# Designing a minibinder for a four helix bundle protein

The target is a four helix bundle protein from the Bacteroidota/Chlorobiota group.

Target sequence: MSERNNPVLEKSFAFAVRIVKLYKYMMEEKREFTLAKQVLRSGTSVGANIEEAVGGYTKKDFRAKMSIAYKEVRETKYWLRLLKETEYLSPEQFESLHADAEEIARMLFRIIESSKS

Starting binder: SEEEKKKALEKEILAKAKEALEALDKDPNILKNEKVKTRVESIVILLFINVDGDEAEAKRKRLIDYLRAAQ

In silico complex, binder last:
Amino acid sequence: MSERNNPVLEKSFAFAVRIVKLYKYMMEEKREFTLAKQVLRSGTSVGANIEEAVGGYTKKDFRAKMSIAYKEVRETKYWLRLLKETEYLSPEQFESLHADAEEIARMLFRIIESSKS
Amino acid sequence: SEEEKKKALEKEILAKAKEALEALDKDPNILKNEKVKTRVESIVILLFINVDGDEAEAKRKRLIDYLRAAQ
Repeated sequence: MSERNNPVLEKSFAFAVRIVKLYKYMMEEKREFTLAKQVLRSGTSVGANIEEAVGGYTKKDFRAKMSIAYKEVRETKYWLRLLKETEYLSPEQFESLHADAEEIARMLFRIIESSKS
Repeated sequence: SEEEKKKALEKEILAKAKEALEALDKDPNILKNEKVKTRVESIVILLFINVDGDEAEAKRKRLIDYLRAAQ
């Protein structure tokens, strides 16, 4: 992640869009409604918490919201893994979404560590 | 040197913040454009992670005030 450009806002919004598409796929093609709602909530909360973080005045408030976003992306990775293991997602679908989540998680980890000073 | 690179980055980020504040002072309605809003939010993030001190805190607060008012 470049220190001159931080794409976490753009990447997390793009991820939220993909999660909504996953939700629709689960509902319409797989007729799975319960796990679909879980992954929708956690996956879209990532970007929502990042947006809230930029509205905080202090480094402490900023870091707290970024930490919540980090927790949500880890939860989303868990749901994606579960959907793969239960064959709701193919290995290829899983890998694509999981790679996006991993990238965001790395960005958030670096943001949180850099903001502790 | 790494120290010179850090100072150059800090100066660049503060300059971006100054430019954004000047544009917002003229017309805060530019935040209705999502690309502009995202760019301002990115400057806030860069200030939090790369720049310490009173100037950075003051500029960050002003940018946040504009973002909150636009919600």

All structures here are computer models, and all effects on binding are predicted from them rather than measured.

## 1. Ser42His, Ile45Asn and Asn50Lys

Do these substitutions in the binder's helix 3 compromise recognition of the target?

Prediction: Yes, severely, so the starting design remains the baseline. Ile45 originally rests against target Asn6, Leu9, Val54, Phe62 and Met66, while binder Ser42 and Asn50 only graze the surface. The candidate cannot be placed reliably. Polar asparagine probably suits that largely hydrophobic patch poorly, though its effect is not isolated.

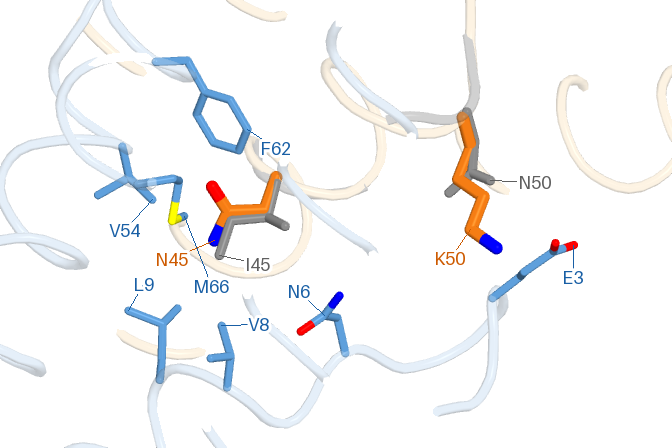
Ile45Asn and Asn50Lys overlaid on the baseline pose near target Glu3, Leu9, Val54 and Phe62, with old side chains gray, new ones orange and target residues blue. Throughout, dashed lines are the polar contacts of just the one model drawn; the discussion ignores those that don't recur across predictions.

## 2. Lys61Asp and Asp65Phe

Will this pair let the binder engage the target more strongly?

Prediction: No, less strongly. Both original helix 4 residues lie against target Tyr57, and Asp65 hydrogen-bonds to it. No dependable pose emerges, but phenylalanine cannot supply that bond, and aspartate lacks lysine's long packing surface.

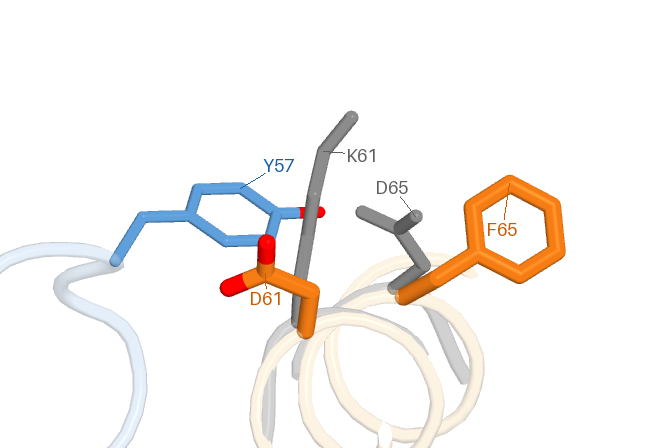
Asp65Phe and Lys61Asp beside target Tyr57.

## 3. Leu46Lys, Ile64Lys and Arg68His

Does this candidate bind the target better?

Prediction: No, far worse. In the baseline, Leu46 touches target Arg4, while Ile64 and Arg68 meet target Gly55 and Tyr57. The candidate's placement is uncertain. Replacing hydrophobic contacts with positive charges, including one beside an arginine, is a plausible cost.

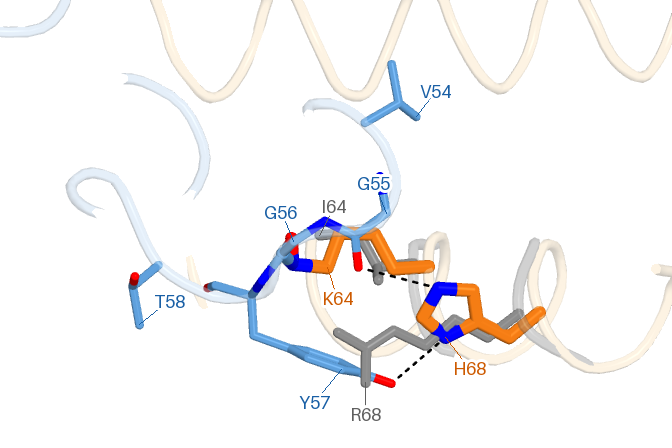
Ile64Lys and Arg68His near target Gly55 and Tyr57.

## 4. Glu41Lys, Ile49Ala and Ala58Glu

Is recognition of the target compromised by these substitutions?

Prediction: No, it improves, and this candidate becomes the baseline. Glu41 sits near the like-charged target Glu51; lysine forms a salt bridge there, keeps contact with target Val54 and reaches Leu9. Binder Ala49 retains target Ile111 but gives up Phe62 and Ser114, and position 58 makes no lasting contact either way. Binder Phe48 gains a backbone hydrogen bond with target Lys59. The charge reversal is an appealing explanation, but the substitutions are not tested separately.

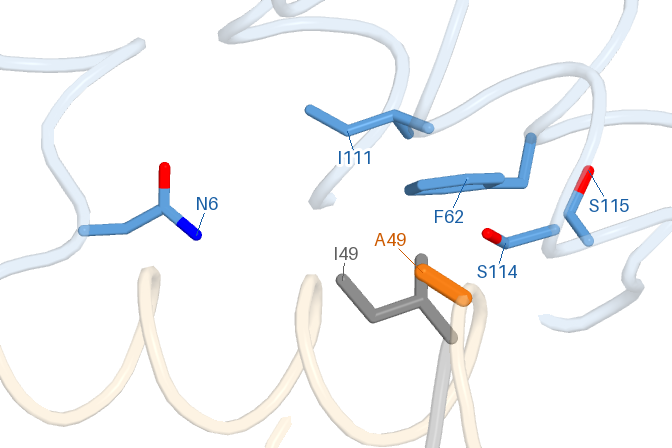
Ile49Ala near target Phe62, Ile111 and Ser114.

## 5. Lys35Leu, Leu46Lys and Arg60Ile

Will the binder engage more strongly with these substitutions?

Prediction: No, far less strongly. Binder Lys35 has no stable contact, Leu46 brushes target Asn6, and binder Arg60 hardly reaches target Tyr57. Such light contacts do not explain why the candidate lacks a reliable pose.

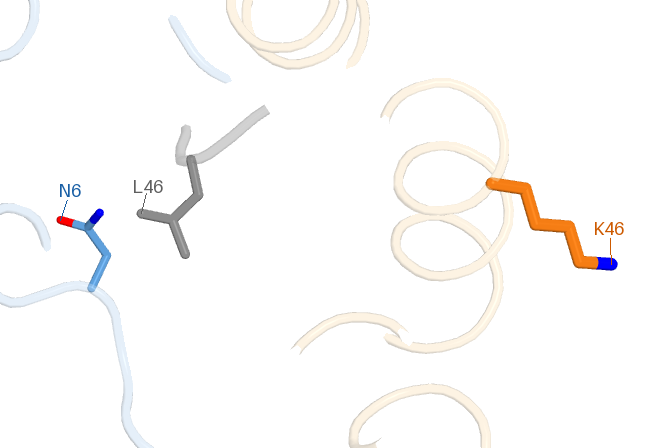
Leu46Lys overlaid on the baseline pose beside target Asn6.

## 6. Ile45Val and Phe48Tyr

Do these substitutions make the design bind better?

Prediction: No, it binds worse. The shorter Val45 keeps target Phe62, Met66 and Ile111 but loses Leu9 and Val54. Binder Tyr48 hydrogen-bonds to the target backbone from Gly56 to Thr58, giving up packing on Tyr57 and the backbone bond with Lys59. Binder Arg68 also loses its bond to target Tyr57. The new polar contacts apparently fail to repay these losses.

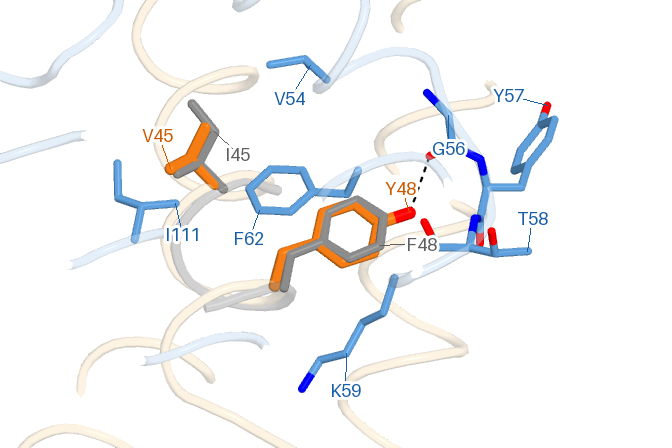
Phe48Tyr and Ile45Val among target Val54, Tyr57, Lys59 and Phe62.

## 7. Phe48Ile and Ile64Val

Does this pair compromise recognition?

Prediction: Yes, greatly. The Phe48 ring spans target Tyr57, Thr58, Lys59 and Phe62, whereas isoleucine reaches only Phe62 and Ser115. Binder Val64 still meets target Tyr57 and adds Gly55, so the missing ring seems the likelier cause. Elsewhere, binder Arg60 gains a bond to the backbone of target Tyr57, while binder Arg68 loses its bond to that residue.

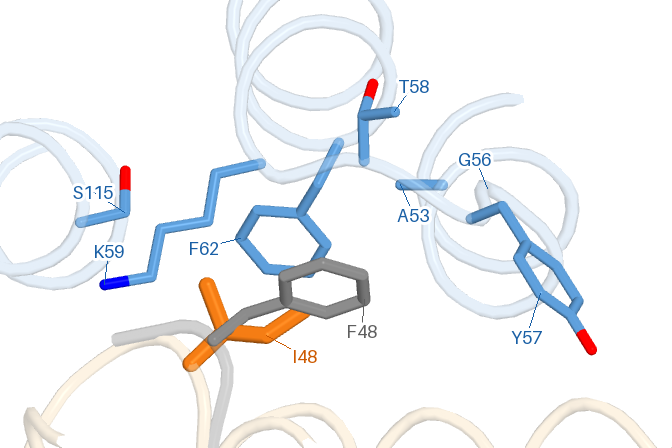
Phe48Ile near target Tyr57, Lys59, Phe62 and Ser115.

## 8. Ser42Tyr, Ile45Met and Arg68His

Will these substitutions strengthen engagement with the target?

Prediction: No, they weaken it. Tyr42 reaches target Pro7. Binder Met45 keeps most of isoleucine's partners, exchanging target Ile111 for Val8, and binder His68 preserves arginine's contacts. Flexible methionine may fit less snugly, but the contacts give no clear explanation.

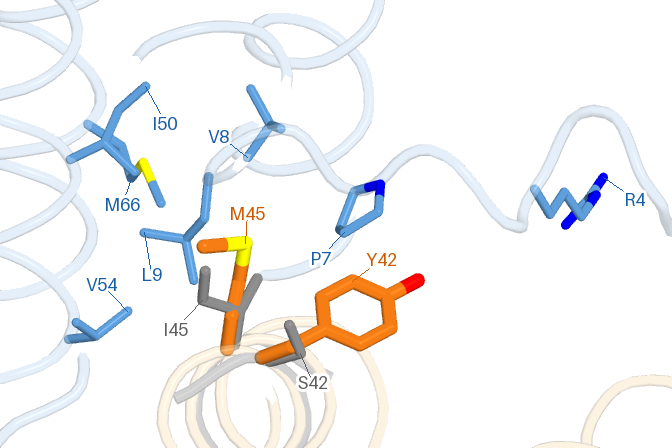
Ile45Met and Ser42Tyr near target Pro7, Val8, Leu9 and Met66.

## 9. Asp52Leu and Lys61Tyr

Does binding go up with this pair?

Prediction: No, it goes down. Asp52, in a binder loop, forms a salt bridge with target Lys59; leucine touches target Ser117 instead. Binder Tyr61 lies against target Tyr57 as lysine does, but binder Arg68 loses its hydrogen bond to Tyr57. Removing the charge pair probably contributes.

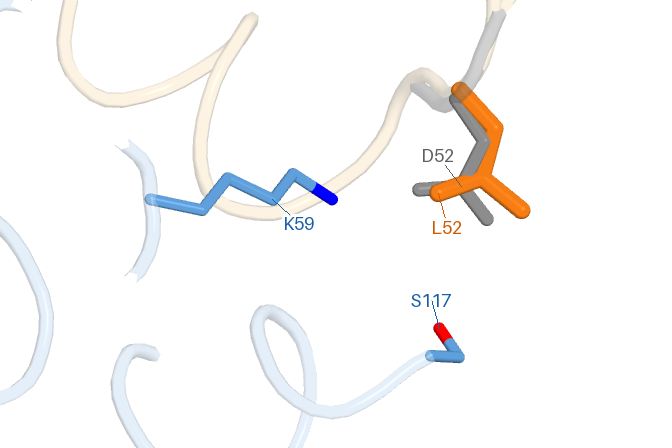
Asp52Leu with target Lys59 and Ser117.

## 10. Val44Phe and Phe48His

Does recognition suffer with these substitutions?

Prediction: Yes, badly. Phe44 finds no partner beyond target Val54, which valine already touches. Binder His48 hydrogen-bonds to the backbone of target Gly56 but leaves Tyr57, and binder Lys41 stops packing against target Glu51. Extra bulk at 44 and a smaller, more polar ring at 48 may both disturb the fit.

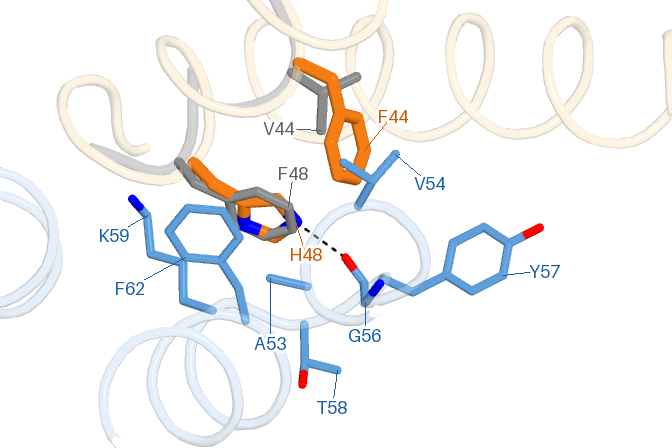
Phe48His and Val44Phe near target Val54, Gly56, Tyr57 and Phe62.

## 11. Val44Ile and Asn50Tyr

Will this candidate engage the target more strongly?

Prediction: Yes, more strongly, and both substitutions enter the baseline. Ile44 keeps target Val54 with a slightly larger hydrophobic side chain. Binder Asn50 has no consistent partner, whereas tyrosine reaches target Glu3 and Ser114. Either substitution could help by burying more surface.

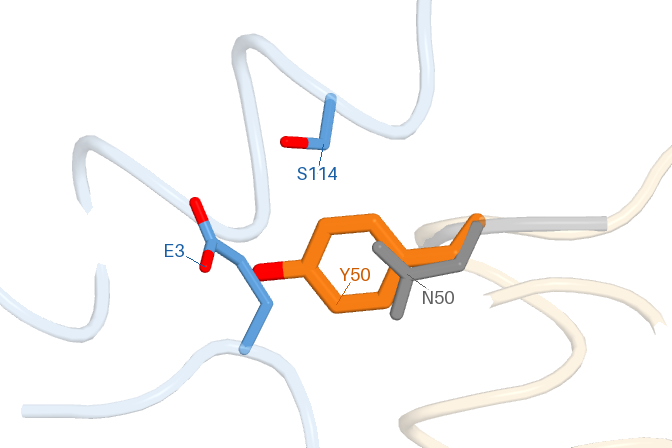
Asn50Tyr with target Glu3 and Ser114.

## 12. Glu12Asp, Leu46Lys and Arg68Leu

Do these substitutions improve binding?

Prediction: No, it falls sharply. Shortening Glu12 in helix 1 removes its salt bridge with target Arg4. Binder Leu68 only skims target Tyr57, losing arginine's hydrogen bonds to it and to the Gly55 backbone. Binder Lys46 gains a bond to the backbone of target Arg4, apparently too little compensation.

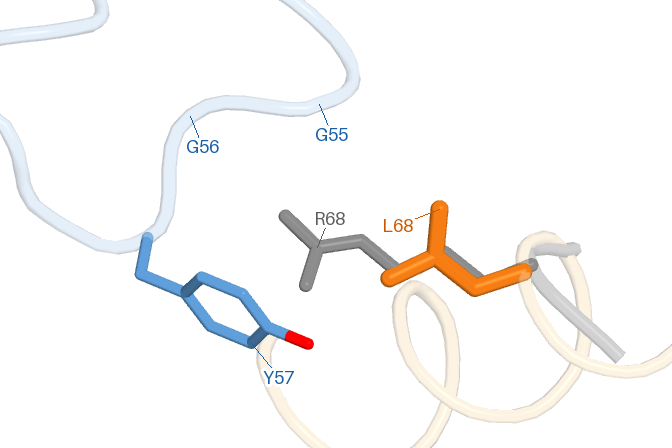
Arg68Leu beside target Gly55, Gly56 and Tyr57.

## 13. Ser42Asn and Ala49Tyr

Is target recognition compromised by this pair?

Prediction: Yes, severely. Asn42 gains a hydrogen bond to target Glu10, and binder Tyr49 touches target Arg110, Ile111 and Ser114. However, alanine's backbone bond with target Ser115 disappears, binder Ile45 loses target Ile111, and binder Tyr50 loses target Ser114. The large ring may make its contacts by displacing its neighbors.

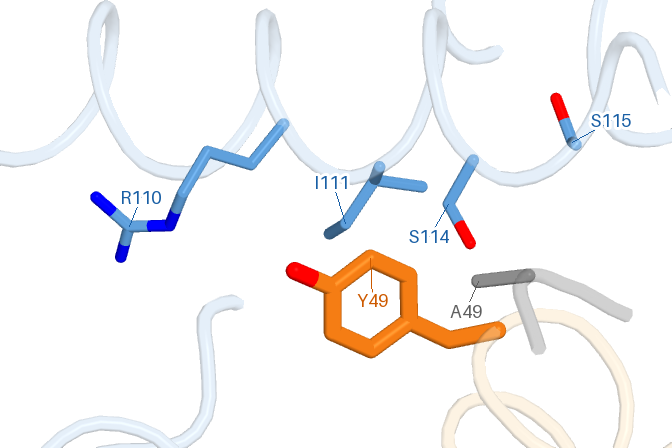
Ala49Tyr among target Arg110, Ile111, Ser114 and Ser115.

## 14. Phe48Tyr, Ala49Ile and Tyr50Asp

Will these substitutions give the binder a stronger hold?

Prediction: No, a much weaker one. Tyr48 trades packing on target Tyr57 for a bond to its backbone. Binder Ile49 regains target Phe62 and Ser114, but the backbone bonds with target Lys59 and Ser115 vanish. Binder Asp50 replaces tyrosine's packing with a salt bridge to target Arg4. As in candidate 13, binder Ile45 loses target Ile111, suggesting that bulk at 49 unseats the helix.

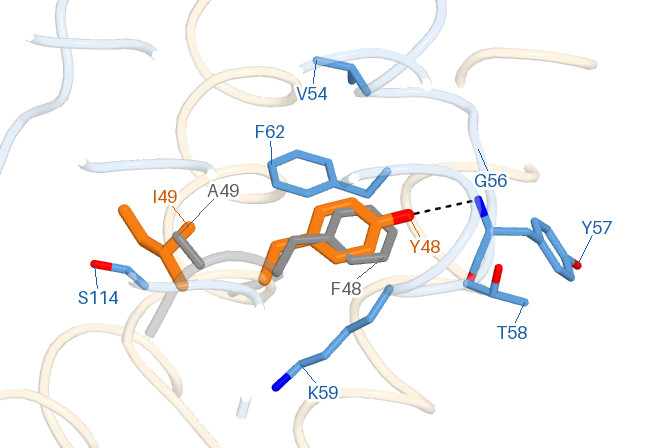
Phe48Tyr and Ala49Ile near target Tyr57, Lys59, Phe62 and Ser114.

## 15. Lys41Asp and Ile64Tyr

Does this pair make the design bind better?

Prediction: No, far worse. Asp41 replaces the salt bridge to target Glu51 with a like-charge encounter. Binder Tyr64 keeps target Tyr57 and bonds to the Gly55 backbone, but binder Arg68 loses its own bond there. Target Tyr57 also loses binder Phe48's packing and Asp65's hydrogen bond. Repulsion and crowding may both contribute.

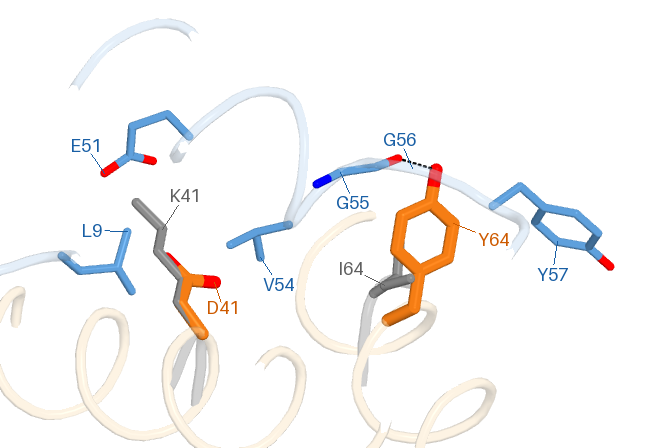
Lys41Asp and Ile64Tyr near target Glu51, Gly55 and Tyr57.

## 16. Ile45Pro and Phe48Trp

Do these substitutions compromise recognition of the target?

Prediction: Yes, drastically. Ile45 and Phe48 both press against target Phe62 at the center of the interface, and their replacement leaves no trustworthy pose. Proline probably distorts helix 3, and tryptophan may be too large for the site.

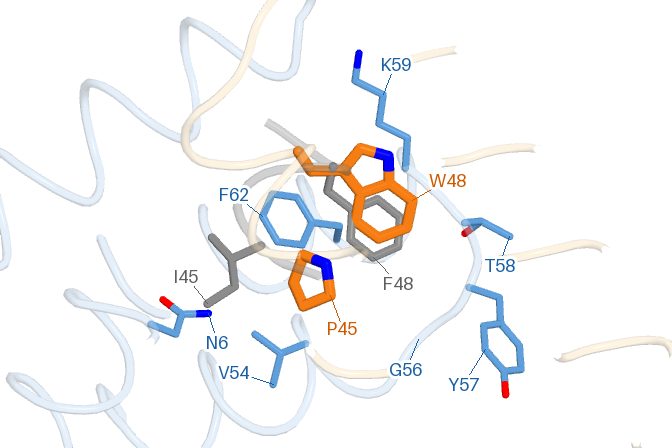
Phe48Trp and Ile45Pro near target Val54, Tyr57 and Phe62.

## What the target wants from a binder

The best design is candidate 11, predicted to bind far better than the start. It carries Glu41Lys, Val44Ile, Ile49Ala, Asn50Tyr and Ala58Glu.

Final sequence: SEEEKKKALEKEILAKAKEALEALDKDPNILKNEKVKTRVKSIIILLFAYVDGDEAEEKRKRLIDYLRAAQ

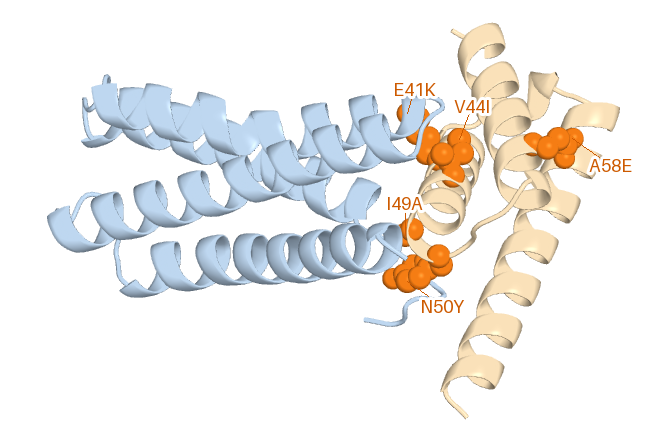
The final complex, with the target pale blue, the binder pale orange and side chains that differ from the start as orange spheres.

Because substitutions come in groups, preferences at single positions are inferences. The predictions favor a hydrophobic center on binder helix 3: Ile45 against target Leu9, Val54, Phe62, Met66 and Ile111, and binder Phe48 across target Tyr57 to Lys59 and Phe62. Around these they favor isoleucine at 44, a small residue at 49 and tyrosine at 50.

At the rim they favor complementary charges, pairing binder Glu12, Lys41 and Asp52 with target Arg4, Glu51 and Lys59, respectively. On helix 4, binder Lys61, Ile64, Asp65 and Arg68 surround target Tyr57, with the aspartate and arginine supplying hydrogen bonds.

The predictions disfavor candidates that replace binder Ile45 or Phe48, or that put an acid at 41, lysine at 46 or bulk at 49. In these models, new hydrogen bonds repeatedly fail to make up for disturbing the contacts already in place.